Target, a phage tail assembly protein from Neisseriaceae: MAKLKFQPNPTFKLLVSVPIAGQLEDEEVTFTVKYLTRKQLGEMVEKADESLYDYLCRSLKYLVVGWDLDVEFNEQNLDILLDNYPQIPERFKDKYLKEYLGNAEKN

Starting binder, a nanobody (VHH): QVQLQESGGGLVQAGGSLRLSCAASGNIFAFLSLGWYRQAPGKEREFVAAIGYSGKTYYADSVKGRFTISRDNAKNTVYLQMNSLKPEDTAVYYCASFFRTYWGQGTQVTVSS

Computed backbone of the complex, before any changes:
């Protein structure tokens, strides 16, 4: 049984499932994401002139530092991914928040 | 779960003032950052103002200089002070947590000319 680290790991893996048009089963991507403290998370604030989608995309781009896809992780390819799969930002947000709350269904 | 409860709405004459309150409770996300949104009849819900954990604020251009968002961390409450109200400010005002994940039920603000 591991002892609690005083400093949290700076990143963690986040599995996001993506519905695919014409396919019953979702496909998955694993992101490597920043761990933010409570105070840092509280600074992820909506700004004027943003849609919800833009706000979620901006937040995702700030948090994500890597992935398990077969293409290079960079900002250009991340923009392409989010345009190809516009469902990702909301699903990402939901999964990220669940990691902080400890999903009751996992217990 | 997170609960957000708005209060302070009502009827006011143009040029008048109102202060809205949003009391937050629940999990750790209840009071990290909060925003105010409004929806007039026949229009889409629009951003009004938001305040982060540190107190940094953001405003829609249509309310800058007239509205002030603030927070009282001891009471887990965010306020929207609305001055110099115009008929165009008439709407249901909603408070929401960051990412618009949790919403209050809304409070009606009506500004008569």
């Amino acid at each position: 049984m591991a002892k609690l680290k005083f400093q949290p790991n700076p990143t963690f893996k986040l599995l996001v499932s993506v519905p695919i048009a014409g396919q019953l089963e979702d496909e998955e991507v694993t992101f490597t994401v920043k761990y933010l403290t409570r105070k840092q998370l509280g600074e992820m604030v909506e700004k004027a002139d943003e849609s919800l989608y833009d706000y979620l995309c901006r937040s995702l781009k700030y948090l994500v530092v890597g992935w398990d896809l077969d293409v290079e992780f960079n900002e250009q390819n991340l923009d392409i991914l989010l345009d190809n799969y516009p469902q990702i930002p909301e699903r990402f947000k939901d999964k990220y928040l669940k990691e902080y709350l400890g999903n009751a269904e996992k217990n | 779960q997170v609960q957000l409860q708005e209060s302070g709405g009502g009827l006011v004459q143009a040029g008048g003032s109102l202060r809205l309150s949003c009391a937050a409770s629940g999990n750790i996300f209840a009071f990290l950052s909060l925003g105010w949104y409004r929806q007039a009849p026949g229009k889409e819900r629009e951003f009004v103002a938001a305040i982060g954990y540190s107190g940094k604020t953001y405003y829609a251009d249509s309310v800058k200089g007239r509205f002030t968002i603030s927070r009282d961390n001891a009471k887990n409450t965010v306020y929207l002070q609305m001055n110099s109200l115009k008929p165009e400010d008439t709407a249901v005002y909603y408070c929401a947590s960051f990412f618009r994940t949790y919403w209050g039920q809304g409070t009606q603000v009506t500004v008569s000319s």

The site comprised helical target residues, including L41, Y55 and L97, and a loop from M44 to E50. The nanobody met it with all three CDRs and with framework residues Y37 and F47. Numbering ran sequentially along each chain, without an antibody scheme. All structures and binding effects were computed rather than measured.

## Step 1: position 53

The first mutation was Y to L at position 53 in CDR2. The tyrosine had contacted target R38, K39, G42 and E43, hydrogen bonding to all but K39. The change was expected to enhance affinity and entered the parent sequence, the best design so far. Leucine kept only the G42 packing and backbone bond, while binder L32 gained target G42 and binder S33 gained target V45. A smaller side chain may have let CDR1 settle closer.

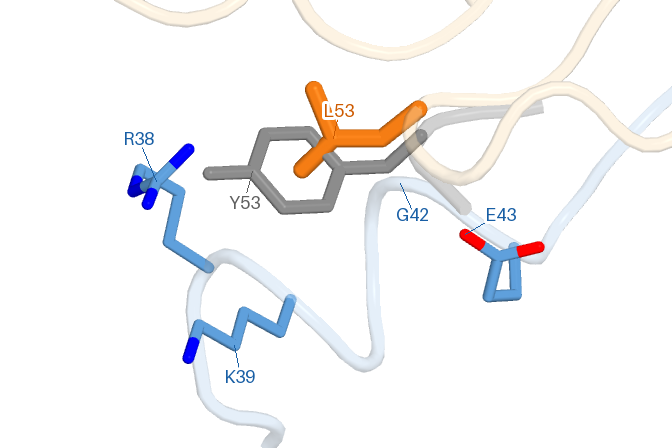
Y to L at position 53, with the old side chain gray, the new one orange, and target R38, K39, G42 and E43 blue. In every panel, a dashed line is a polar contact in that particular model; some don't hold up in repeat predictions, and the text doesn't count them.

## Step 2: positions 28 and 58

I to L at position 28 in CDR1 accompanied Y to L at position 58 in CDR2. The isoleucine had rested on target Y100, the tyrosine on target V45 and K47. The pair was predicted to be severely damaging and was dropped. No reliable binding mode emerged, and neither mutation could be blamed individually.

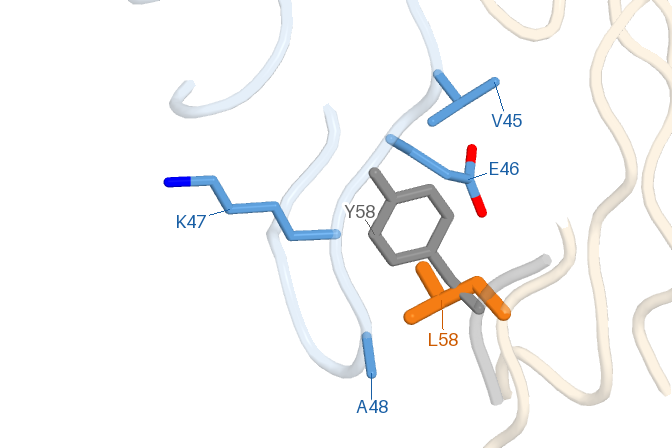
Y to L at position 58, beside target V45 through A48.

## Step 3: position 98

F to N at position 98 replaced a CDR3 ring lying against target L97. A reduction in affinity was expected, so phenylalanine stayed. Asparagine only grazed target L41, M44 and Y55, and was probably too small and polar for this hydrophobic patch.

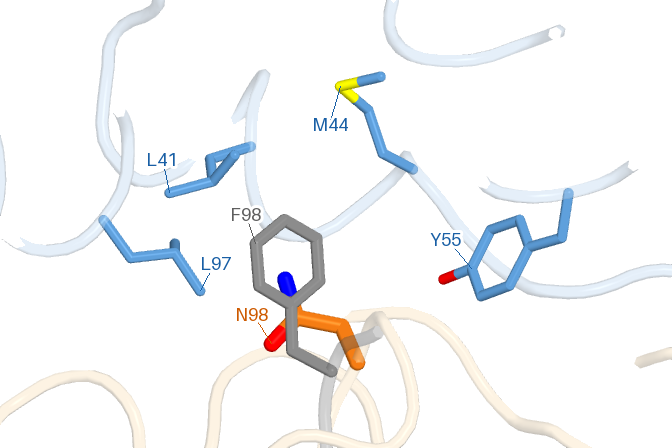
F to N at position 98, with target L41, M44, Y55 and L97.

## Step 4: positions 51 and 99

This step combined I to F at position 51 in CDR2 with F to L at position 99 in CDR3. The isoleucine had brushed target V45, while the phenylalanine had nestled among target M44, Y55, L56, S59 and K93. Together they were expected to reduce affinity sharply, and neither was kept. The complex could not be modelled confidently. Losing the well-packed ring was a plausible cause, but so was added bulk at position 51.

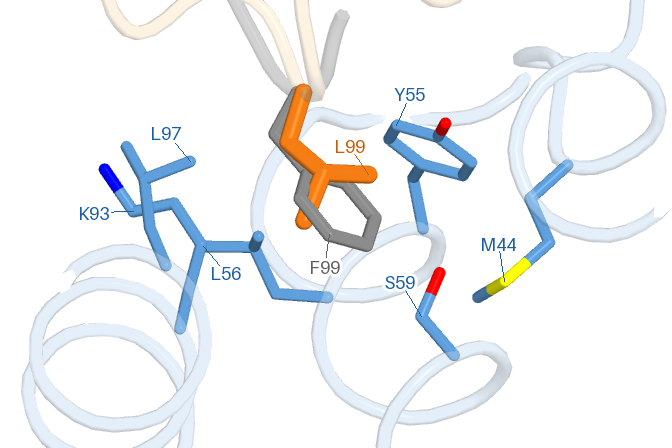
F to L at position 99, among target M44, Y55, L56, S59, K93 and L97.

## Step 5: position 33

In CDR1, S to R at position 33 replaced a serine touching target V45. Predicted to be highly damaging, the mutation was discarded. The nanobody had no dependable placement, perhaps because a long, charged side chain could not fit against the target loop.

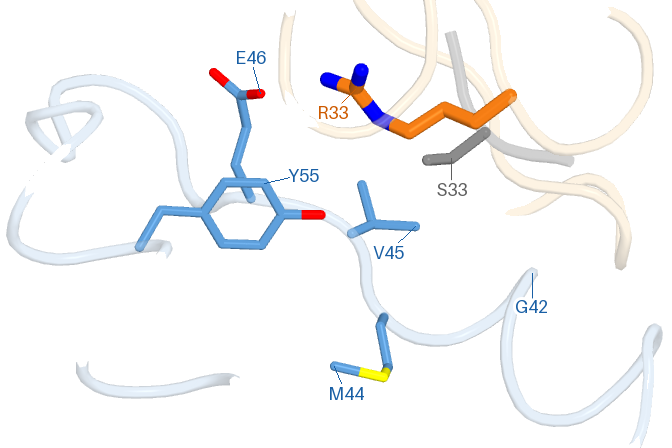
S to R at position 33, near target M44, V45 and E46.

## Step 6: positions 56 and 100

K to M at position 56 in CDR2 came with R to Y at position 100 in CDR3. The lysine had scarcely reached target E43, whereas the arginine had formed a salt bridge with target E46 and leaned on L52. Affinity was expected to fall steeply, and the parent sequence stood. The bound arrangement was uncertain. Loss of the salt bridge may have mattered, though this pair did not isolate it.

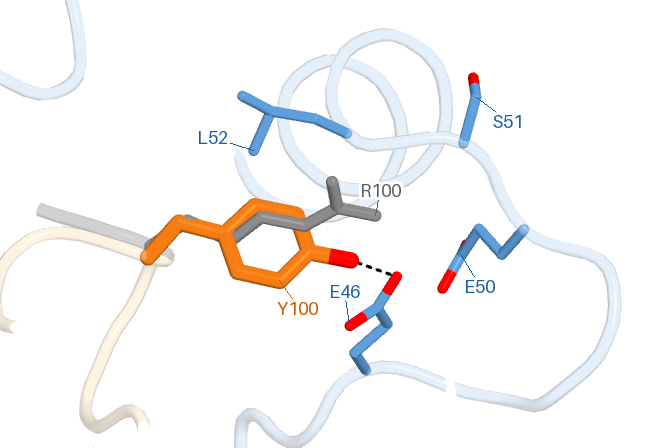
R to Y at position 100, with target E46, E50, S51 and L52.

## Step 7: position 58

Y to N at position 58 removed the ring lying across target V45 and K47. This was predicted to be advantageous and joined the parent sequence. Asparagine retained the K47 contact and hydrogen bonded to the backbone of target E46, while binder D61 no longer sat near the like-charged target D49. A short amide probably suited the loop's exposed backbone.

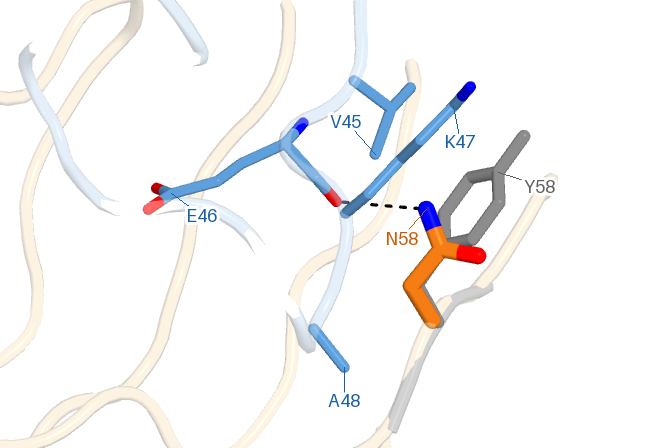
Y to N at position 58, beside target V45 through A48.

## Step 8: position 100

R to Y at position 100 was then tried alone, replacing the arginine that engaged target E46 and L52. It was expected to reduce affinity greatly and was rejected. Tyrosine hydrogen bonded to target E46 and touched L52 and Y55, but CDR1 lost packing against target G42 and V45. A neutral hydrogen bond apparently could not replace the charge pair.

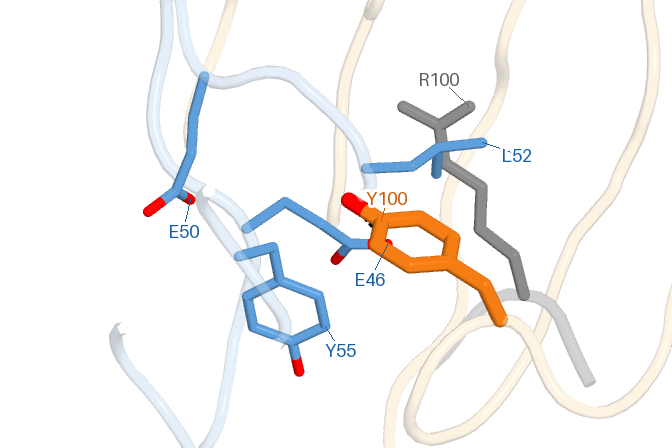
R to Y at position 100, with target E46, E50, L52 and Y55.

## Step 9: position 32

L to F at position 32 enlarged a CDR1 residue seated on target R38, L41 and G42. The mutation was predicted to be damaging, and leucine remained. The ring met target L41 and L97, while binder F29 lost target L97 and Y100, and binder N27 lost target L101. The extra bulk seemed to rearrange CDR1.

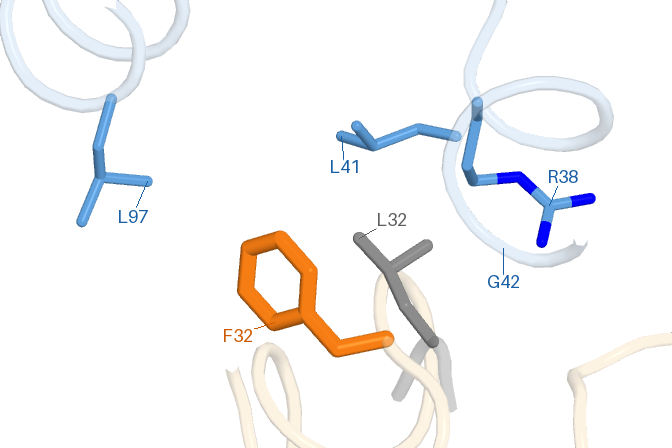
L to F at position 32, with target R38, L41, G42 and L97.

## Step 10: position 50

In CDR2, A to Y at position 50 replaced a methyl group just within reach of target V45 and E46. A large reduction in affinity was expected, leaving the parent sequence unchanged. Tyrosine pressed against both residues, but binder S33 lost its hold on target M44 and V45, and binder F47 lost target K47. The ring probably wedged its neighbors away from the loop.

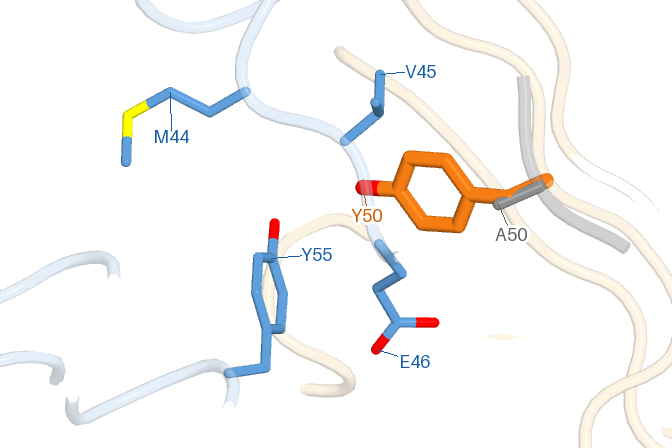
A to Y at position 50, near target M44, V45, E46 and Y55.

## Step 11: position 53

L to Q at position 53 exchanged the leucine that touched target G42 and shared a backbone hydrogen bond with it. Glutamine was predicted to be damaging and was not adopted. It preserved both interactions, so its own contacts did not explain the result, although binder D61 again approached target D49.

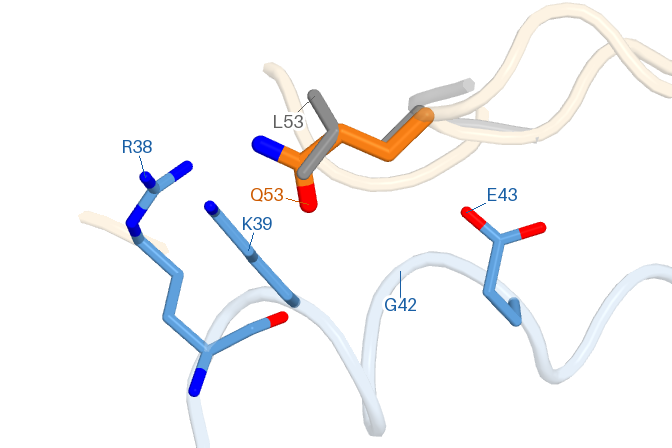
L to Q at position 53, with target R38, K39, G42 and E43.

## Step 12: position 32

S was the next residue tried against target R38, L41 and G42, through L to S at position 32. The mutation was expected to reduce affinity and was set aside. Serine merely skimmed target G42, and binder N27 and F29 lost the same contacts as in step 9. With both larger and smaller replacements disfavored, leucine's shape appeared to help position CDR1.

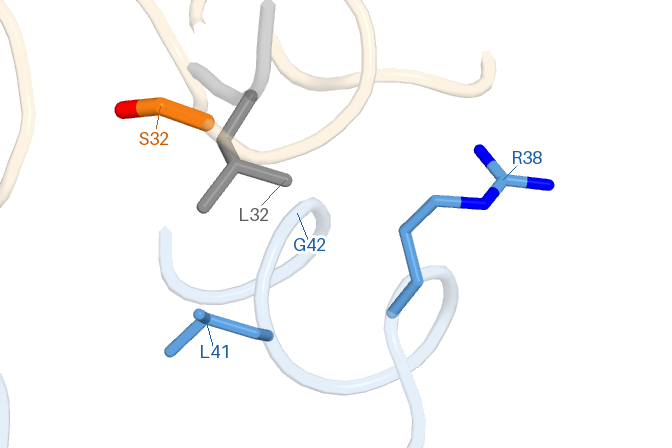
L to S at position 32, beside target R38, L41 and G42.

## Step 13: position 33

S to Q at position 33 lengthened a residue that touched target V45 and hydrogen bonded to the M44 backbone. The change was predicted to be tolerated, with no clear gain, so serine stayed. Glutamine bonded to the backbones of target L41 and M44. Binder L53 gained contacts while binder L32, F98 and T101 lost some, suggesting a roughly even trade.

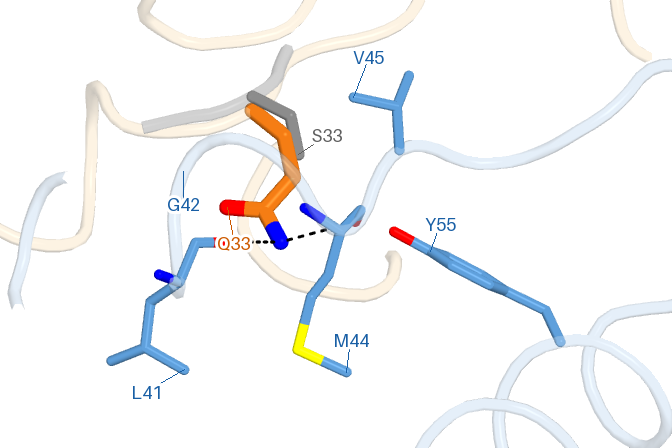
S to Q at position 33, near target L41, M44 and V45.

## Step 14: positions 29 and 30

F to I at position 29 was paired with A to G at position 30, both in CDR1. The phenylalanine had covered target L97, Y100 and L101, while the alanine had no lasting contact. The combination was expected to enhance affinity, and both mutations were carried forward. Isoleucine kept target L97 and L101, glycine remained unengaged, and binder I28 took over from binder N27 against target L101. A compact side chain and a freer backbone may have improved the fit, but their contributions were not separated.

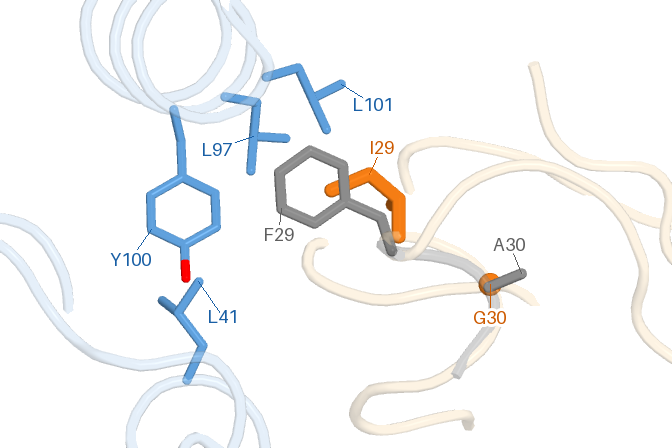
F to I at position 29 and A to G at position 30, with target L41, L97, Y100 and L101.

## Step 15: position 54

S to D at position 54 altered a CDR2 residue whose side chain and backbone hydrogen bonded to target E43. Predicted affinity was essentially unchanged, and the parent sequence was retained. Aspartate touched target E43 but lost those bonds and brought like charges together. The contacts did not explain this tolerance.

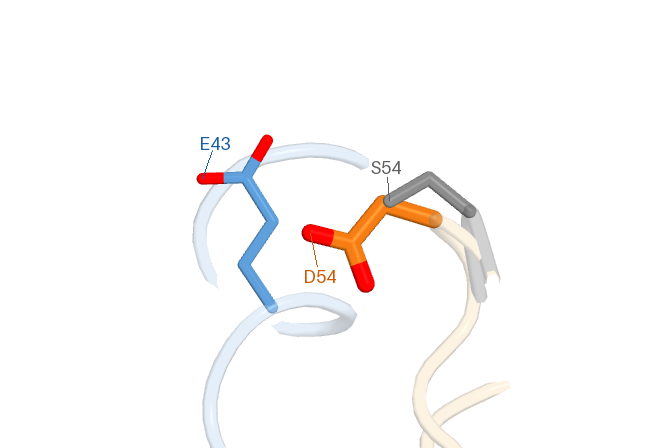
S to D at position 54, beside target E43.

## Step 16: position 99

F to Y at position 99 added a hydroxyl to the ring enclosed by target Y55, L56, S59 and K93. This was predicted to be damaging, so phenylalanine was kept. Tyrosine held those contacts, reached target L97 and hydrogen bonded to target S59. Burying the polar group may have cost more than the bond returned.

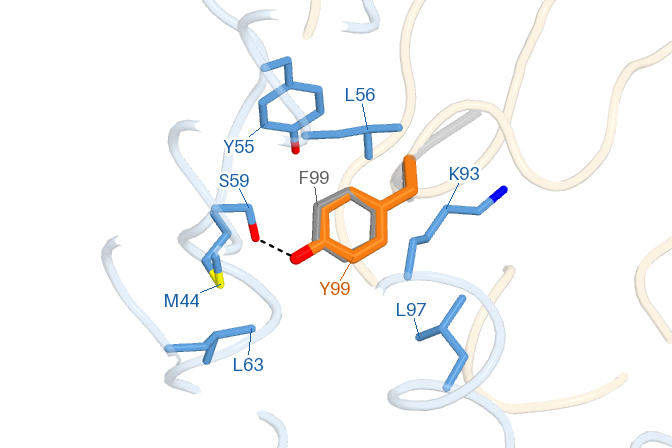
F to Y at position 99, among target Y55, L56, S59, K93 and L97.

## The resulting design

Best sequence overall: QVQLQESGGGLVQAGGSLRLSCAASGNIIGFLSLGWYRQAPGKEREFVAAIGLSGKTNYADSVKGRFTISRDNAKNTVYLQMNSLKPEDTAVYYCASFFRTYWGQGTQVTVSS

It carried Y to L at position 53, Y to N at position 58, F to I at position 29 and A to G at position 30. Together, these were expected to enhance affinity greatly over the start.

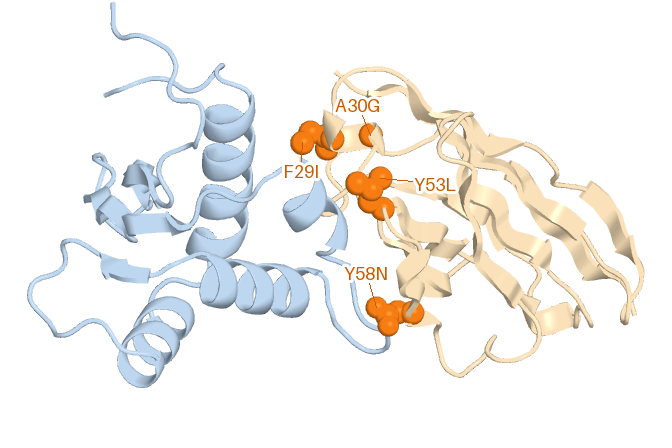
The final complex, with the target pale blue, the binder pale orange and side chains differing from the start as orange spheres.

Against the target's helices, the predictions favored hydrophobic binder residues: phenylalanines at 98 and 99, leucines at 32 and 53, and isoleucine at 29 together with glycine at 30. Along the target loop, they favored arginine at 100 to pair with target E46, asparagine at 58 to bond to its backbone, and a neutral polar residue at 33. Binder Y37 and F47 also held this loop but were never varied. The predictions argued against a bulky ring at 50, arginine at 33, polar groups at 98 or 99, and giving up the salt bridge at 100.